Student: The target is a YCII-related domain-containing protein from Gammaproteobacteria, or possibly one domain of it: MYAVILLKDPERFARERWEQVPDLVDYEGGSYSLRAGPRQPLPTDREWDPVAVYALDELTEEEFQDLYASHRPHVAELGLKY

The starting design is an antibody Fv: VH: QVQLVESGGGVVQPGTSLRLSCAASGFTFSDYNMHWVRQAPGKGLEWVAIIWDDGDDKYYADSVKGRFTISRDNSRNTLYLQMNSLRAEDTAVYYCAKDLWGGGSPDPGIMDHWGQGTLVTVSS VL: DIQMTQSPSTLSASVGDRVTITCRASQSIYIQLAWYQQKPGKAPKLLIYKASTLQSGVPLRFSGSGSGTEFTLTISSLQPDDFATYYCQQYQEIPTFGQGTKVEIK

How does it sit?

Tutor: All structures and binding effects here are computed estimates, untested by experiment. Antibody residues are marked HC or LC, for heavy or light chain, and numbered sequentially along each. Unmarked residues are the target's.

In CDR-H2, HC Trp52 rests against Leu42, Lys81 and Tyr82, while HC Asp54 and HC Asp57 form salt bridges with Lys81. CDR-H3 spans a helix bearing Gln65, Tyr68 and Arg72 and the stretch from Ala36 to Arg39. The light chain meets Arg35, Arg39 and Glu61.

Student: The backbone of HC Gly104 hydrogen-bonds to Tyr68, and LC Thr53 grazes Glu61. In your opinion, do arginine in place of HC Gly104 and isoleucine in place of LC Thr53 push affinity up or down?

Tutor: Far up, by prediction, and this mutant becomes the parent sequence. The arginine keeps the backbone bond, hydrogen-bonds to the Gly79 backbone and lies against Gly79 and Lys81, despite the lysine's like charge. The isoleucine settles against Glu61. The added contact probably helps, though this comparison cannot divide the credit.

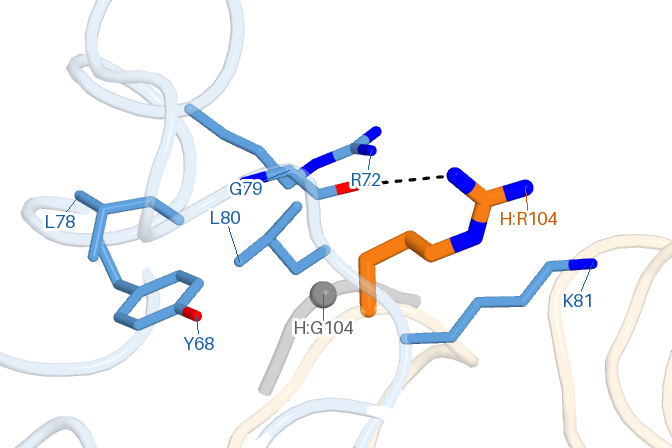
Arginine (orange) in place of HC Gly104 (gray), with target residues including Tyr68, Gly79 and Lys81 in blue. In every panel, a dashed line is a polar contact in that particular model; the description keeps to bonds found in a majority of the models.

Student: LC Glu93 only brushes Arg39. What consequence does glutamine in its place have?

Tutor: Predicted binding becomes much weaker. The glutamine meets Leu42 in a shifted pose, where HC Trp52 leaves Leu42 and HC Asp54 loses its salt bridge. Negative charge near Arg39 may help orient the antibody even with little contact.

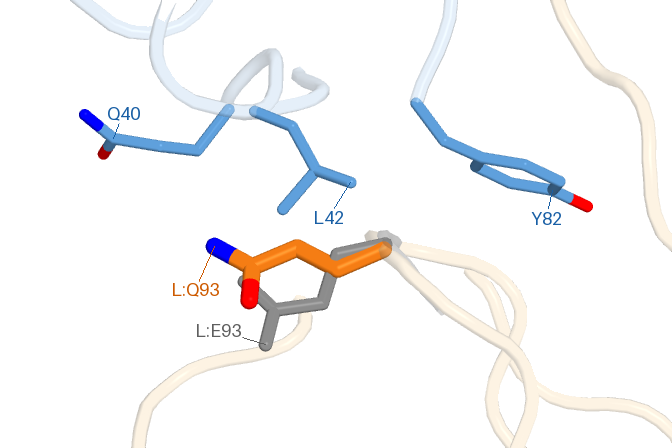
Glutamine in place of LC Glu93 near Leu42 and Tyr82, with the old binder overlaid on the new pose.

Student: HC Pro106 nestles among Ala36, Tyr68 and Tyr82, and LC Tyr49 touches Glu61. True or false: aspartate in place of HC Pro106, with arginine in place of LC Tyr49, strengthens binding.

Tutor: False; binding is expected to get far weaker. No reliable pose emerges, so there are no contacts to read. Burying a charge among alanine and aromatic rings could be costly, but either substitution may be responsible.

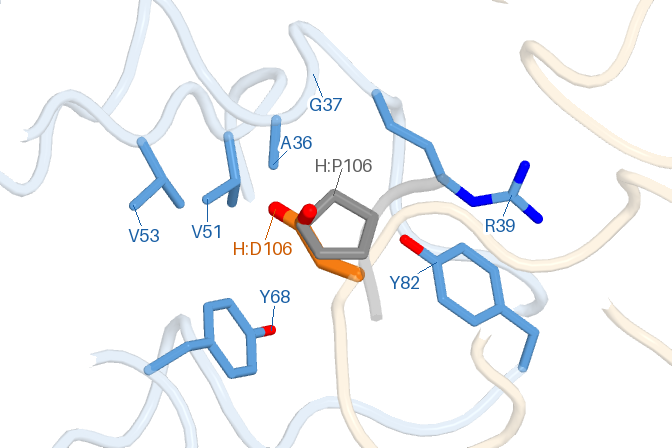
Aspartate in place of HC Pro106, with Ala36, Tyr68 and Tyr82.

Student: LC Tyr91 and LC Gln92 hydrogen-bond to Arg39 through their backbones, and the glutamine also bonds to the Pro38 backbone. Do lysine in place of LC Tyr91 and tryptophan in place of LC Gln92 move affinity up or down?

Tutor: Sharply down, in the model. The tryptophan spreads over Pro38, Arg39, Gln40 and Pro50, but the lysine brings positive charge beside Arg39, and the antibody shifts. Repulsion, bulk or both may outweigh the added contact.

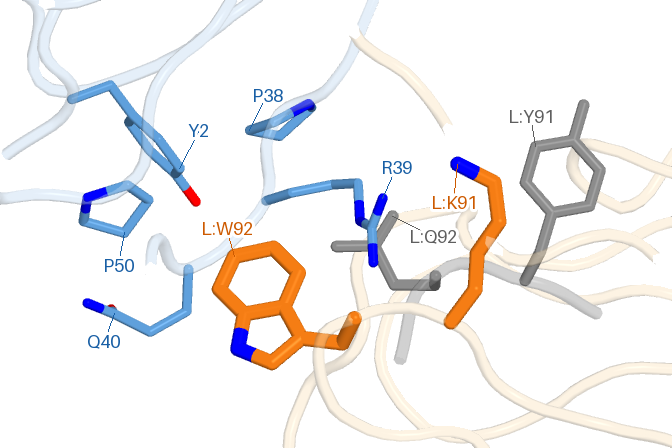
Lysine in place of LC Tyr91 and tryptophan in place of LC Gln92, with Pro38, Arg39 and Gln40.

Student: HC Arg104 reaches Gly79 and Lys81. What does phenylalanine in its place do to binding?

Tutor: Computed binding becomes weaker. The backbone bond to Tyr68 survives, but the ring leans on Arg72 and gives up Gly79 and Lys81. That suggests arginine's reach and hydrogen bonding matter more than bulk.

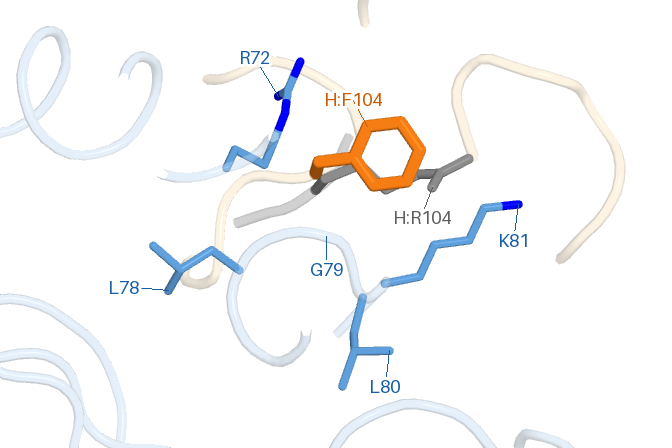
Phenylalanine in place of HC Arg104, with Arg72, Gly79 and Lys81.

Student: LC Ile29 has no consistent contact with the target. True or false: valine in its place strengthens binding.

Tutor: True, predicted binding improves, and valine joins the parent sequence. It makes no lasting contact either, but LC Ile31 now meets Leu34, LC Gln32 bonds to the Pro38 backbone, and LC Ser67 bonds to Asp23. The smaller side chain may let CDR-L1 settle closer.

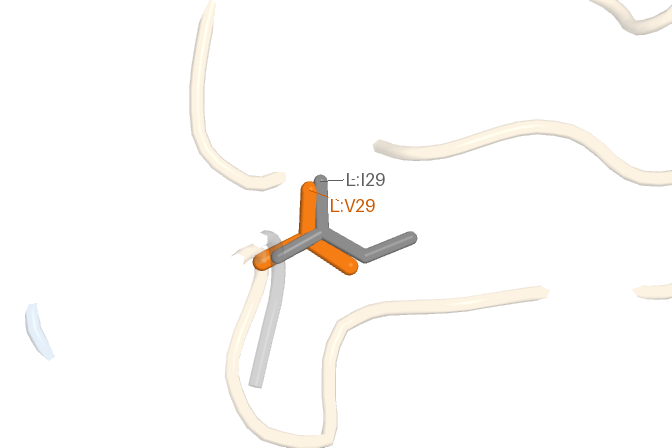
Valine in place of LC Ile29, with no target residue near enough to draw.

Student: LC Gln32 hydrogen-bonds to the backbones of Gly37 and Pro38. Which way does phenylalanine in its place push affinity?

Tutor: Down, by prediction. The ring lies along Leu34, Arg35 and Ala36, the pose moves, and HC Asp54 loses its salt bridge. This stretch of backbone probably needs a polar partner, and a phenyl ring cannot supply those bonds.

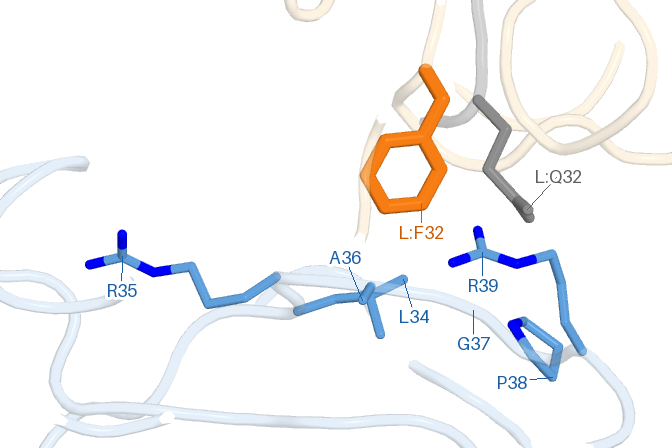
Phenylalanine in place of LC Gln32, with target residues Leu34 through Arg39.

Student: HC Tyr59 rests on Leu42, and LC Gln92 bonds to Pro38 and Arg39. What follows from isoleucine in place of HC Tyr59 and glutamate in place of LC Gln92?

Tutor: Modeled binding becomes much weaker. In an altered pose, both new residues only skim the target. Glutamate cannot donate glutamine's hydrogen bond to a backbone carbonyl, which may contribute, as may the loss of the tyrosine ring.

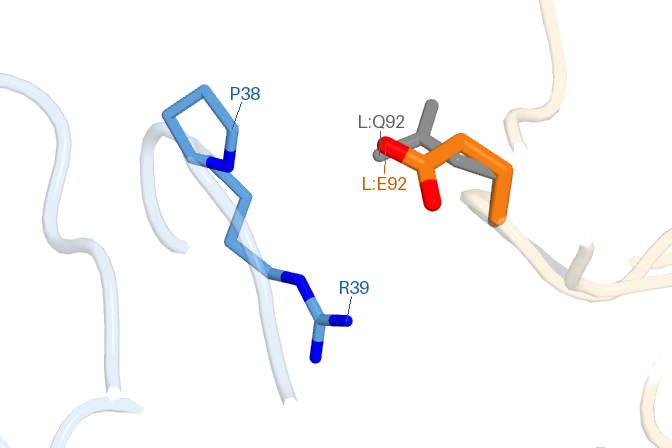
Glutamate in place of LC Gln92 near Pro38 and Arg39, with the old binder overlaid on the new pose.

Student: HC Gly103 grazes Leu80 and Lys81, while LC Ile31 sits against Leu34 and Arg35. True or false: methionine in place of each strengthens binding.

Tutor: False; predicted binding gets weaker. HC Met103 gains a backbone bond to Arg72, but LC Met31 merely brushes Asp23, and LC Gln32 loses its bonds to Gly37 and Pro38. A loosened CDR-L1 is a plausible cause, though neither substitution is tested alone.

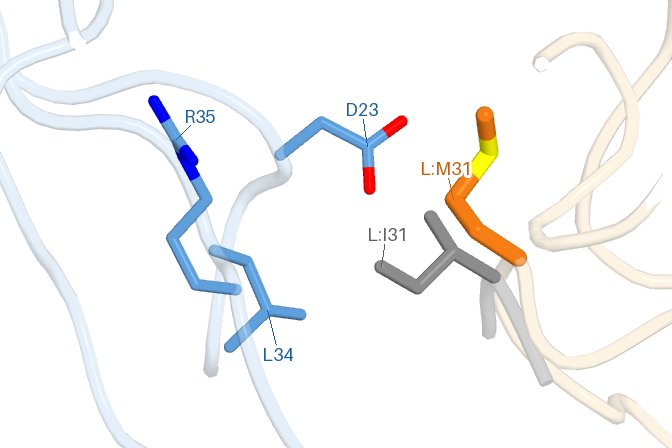
Methionine in place of LC Ile31, with Asp23, Leu34 and Arg35.

Student: HC Trp101 touches Glu61 and Gln65. LC Tyr30 lies on Val21 and Pro38 and hydrogen-bonds to Tyr2. Does phenylalanine in place of each send affinity up or down?

Tutor: Up, in the model, and both enter the parent sequence. HC Phe101 keeps Gln65, and LC Phe30 keeps Val21 and Pro38 without the hydrogen bond. Plain rings seem sufficient, but no new contact explains the gain.

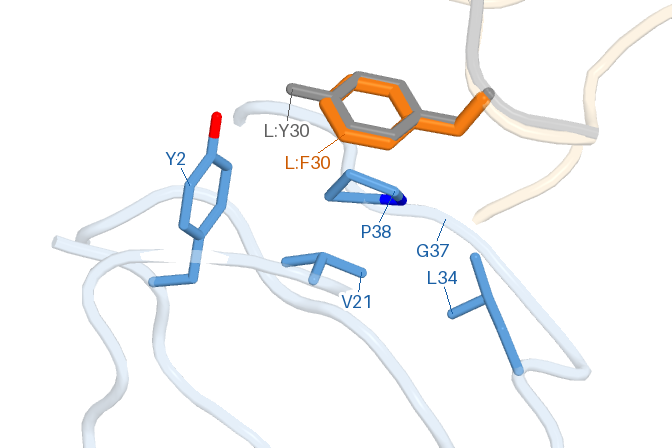
Phenylalanine in place of LC Tyr30, with Tyr2, Val21 and Pro38.

Student: What consequence does phenylalanine have in place of HC Tyr59, which contacts Leu42?

Tutor: Essentially none is predicted, so the parent sequence keeps tyrosine. The ring still meets Leu42, suggesting that the hydroxyl contributes little.

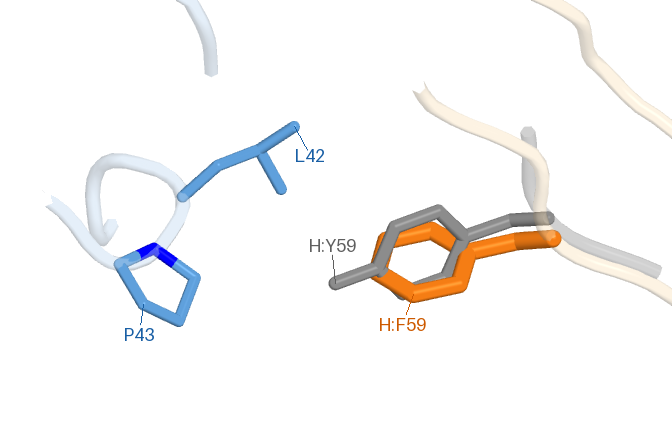
Phenylalanine in place of HC Tyr59, with Leu42 and Pro43.

Student: HC Phe101 leans on Gln65, and HC Gly103 skims Leu80 and Lys81. True or false: isoleucine in place of HC Phe101, with arginine in place of HC Gly103, strengthens binding.

Tutor: False; computed binding gets weaker. The isoleucine hardly reaches Gln65, the new arginine lies against Arg72, and HC Arg104 stops packing against Gly79 and Lys81. The loop may need the ring, glycine's flexibility, or both.

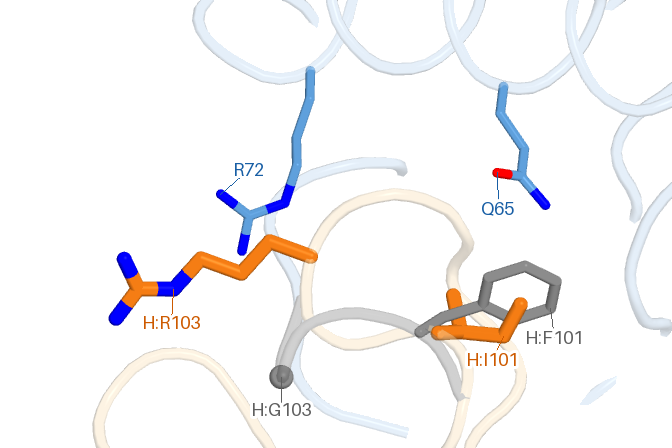
Isoleucine in place of HC Phe101 and arginine in place of HC Gly103 near Gln65 and Arg72, with the old binder overlaid on the new pose.

Student: LC Ile53 contacts Glu61, and LC Glu93 brushes Arg39. Do threonine in place of LC Ile53 and aspartate in place of LC Glu93 push affinity up or down?

Tutor: Neither direction, it seems from the prediction, and the parent sequence stays. Both contacts persist, as does the negative charge. Unless two effects cancel, isoleucine matters little here, which hints that HC Arg104 supplies most of their earlier joint gain.

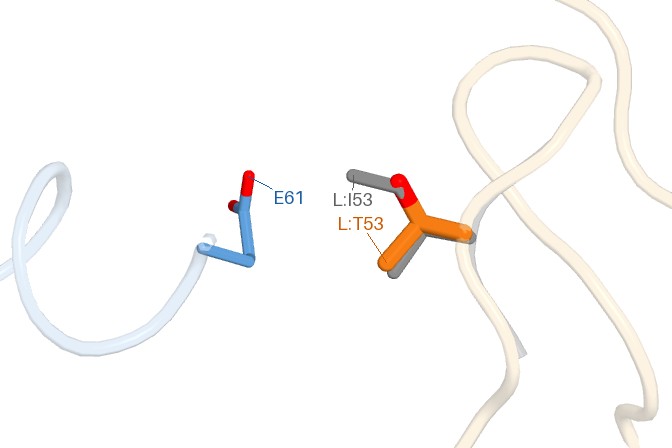
Threonine in place of LC Ile53, with Glu61.

Student: HC Asp107 touches Ala36 and hydrogen-bonds to the Gly37 backbone. What happens with phenylalanine in its place?

Tutor: Predicted binding becomes weaker. The ring keeps Ala36 but loses the hydrogen bond, and LC Lys50 no longer packs against Glu61. Again, the backbone here appears to prefer a polar partner.

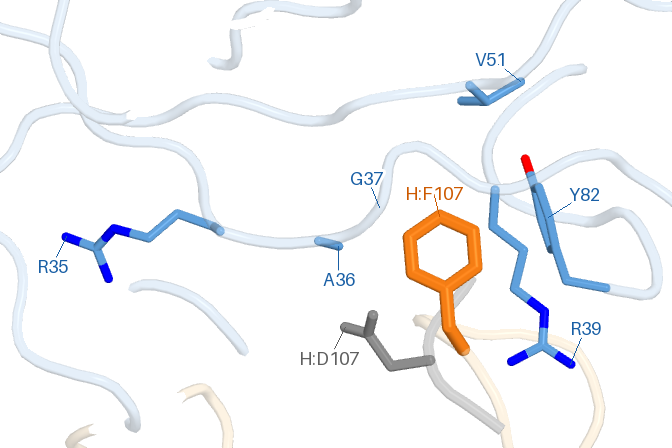
Phenylalanine in place of HC Asp107, with Ala36, Gly37 and Arg39.

Student: HC Pro106 now rests on Tyr68 and Tyr82. True or false: valine in its place strengthens binding.

Tutor: False; modeled binding is essentially unchanged, and proline stays. Valine touches both tyrosines and Ala36, and its backbone bonds to Tyr68. A compact nonpolar side chain seems enough, even without proline's rigidity.

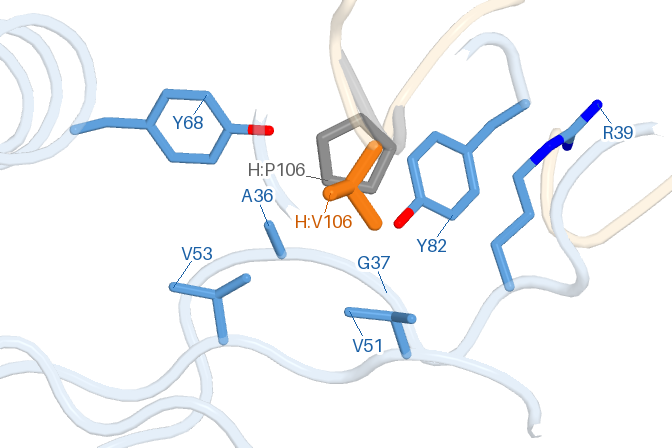
Valine in place of HC Pro106, with Ala36, Tyr68 and Tyr82.

Student: HC Asp107 bonds to Gly37, and LC Phe30 covers Val21 and Pro38. Would you expect arginine in place of HC Asp107 and isoleucine in place of LC Phe30 to move affinity up or down?

Tutor: Far down, by prediction, with no trustworthy pose to interpret. An arginine near Arg35 and Arg39 might be repelled, but losing the aromatic ring could also matter.

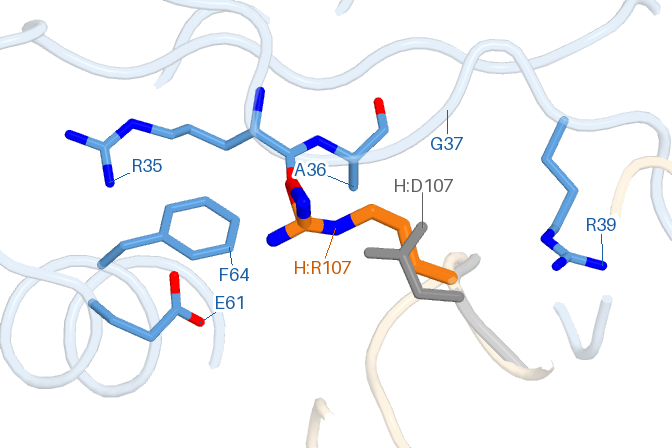
Arginine in place of HC Asp107, with Arg35, Gly37 and Arg39.

Student: HC Trp52 meets Leu42, Lys81 and Tyr82, and LC Gln32 bonds to Gly37 and Pro38. What is the consequence of methionine in place of HC Trp52 and arginine in place of LC Gln32?

Tutor: Computed binding becomes much weaker. The methionine finds no stable contact, the pose shifts, and HC Asp54 loses its salt bridge. The arginine bonds to the Arg35 and Gly37 backbones but sits near Arg39. Lost packing and repulsion are both plausible causes.

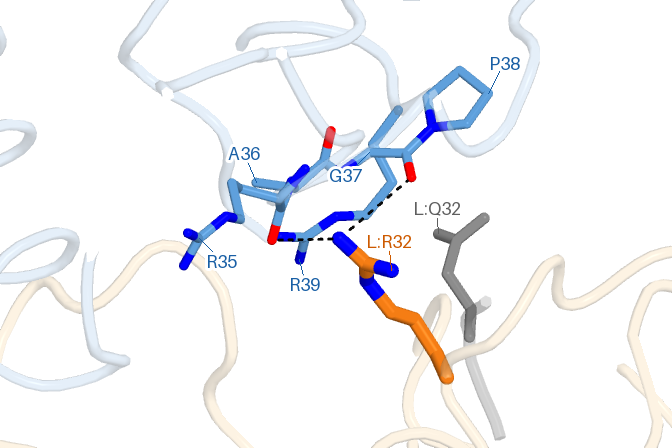
Arginine in place of LC Gln32, with Arg35, Gly37 and Arg39.

Student: Which design comes out best overall?

Tutor: The one carrying HC Phe101, HC Arg104, LC Val29, LC Phe30 and LC Ile53. Its interface is modeled with confidence, and it is predicted to bind far better than the start: VH: QVQLVESGGGVVQPGTSLRLSCAASGFTFSDYNMHWVRQAPGKGLEWVAIIWDDGDDKYYADSVKGRFTISRDNSRNTLYLQMNSLRAEDTAVYYCAKDLFGGRSPDPGIMDHWGQGTLVTVSS VL: DIQMTQSPSTLSASVGDRVTITCRASQSVFIQLAWYQQKPGKAPKLLIYKASILQSGVPLRFSGSGSGTEFTLTISSLQPDDFATYYCQQYQEIPTFGQGTKVEIK

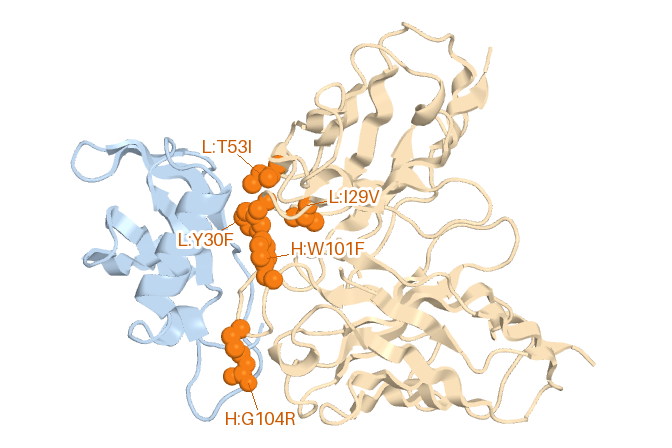
The final complex, with the target pale blue, the binder pale orange and the side chains that differ from the start as orange spheres.

Student: So what does this target want from a binder?

Tutor: The predictions favor hydrogen-bonding partners for the Gly37 to Arg39 loop, supplied by HC Asp107, LC Gln32 and LC Gln92, with an acidic residue nearby at LC position 93. Around Leu42, Lys81 and Tyr82, they favor keeping HC Trp52, the salt-bridging HC Asp54 and HC Asp57, and either tyrosine or phenylalanine at HC position 59.

In CDR-H3, they favor HC Arg104 reaching toward Gly79 and a small nonpolar residue at HC position 106. In CDR-L1, LC Val29 seems to help indirectly. HC Phe101, HC Gly103, LC Phe30 and LC Ile31 also look worth keeping, though their evidence, like that for HC Trp52 and LC Gln92, comes from paired substitutions.

They disfavor trading the hydrogen-bonding side chains at HC positions 104 and 107 or LC position 32 for phenylalanine. They also suggest avoiding new positive charge near Arg39, since every mutant that adds it, always alongside another substitution, is predicted to bind far more weakly.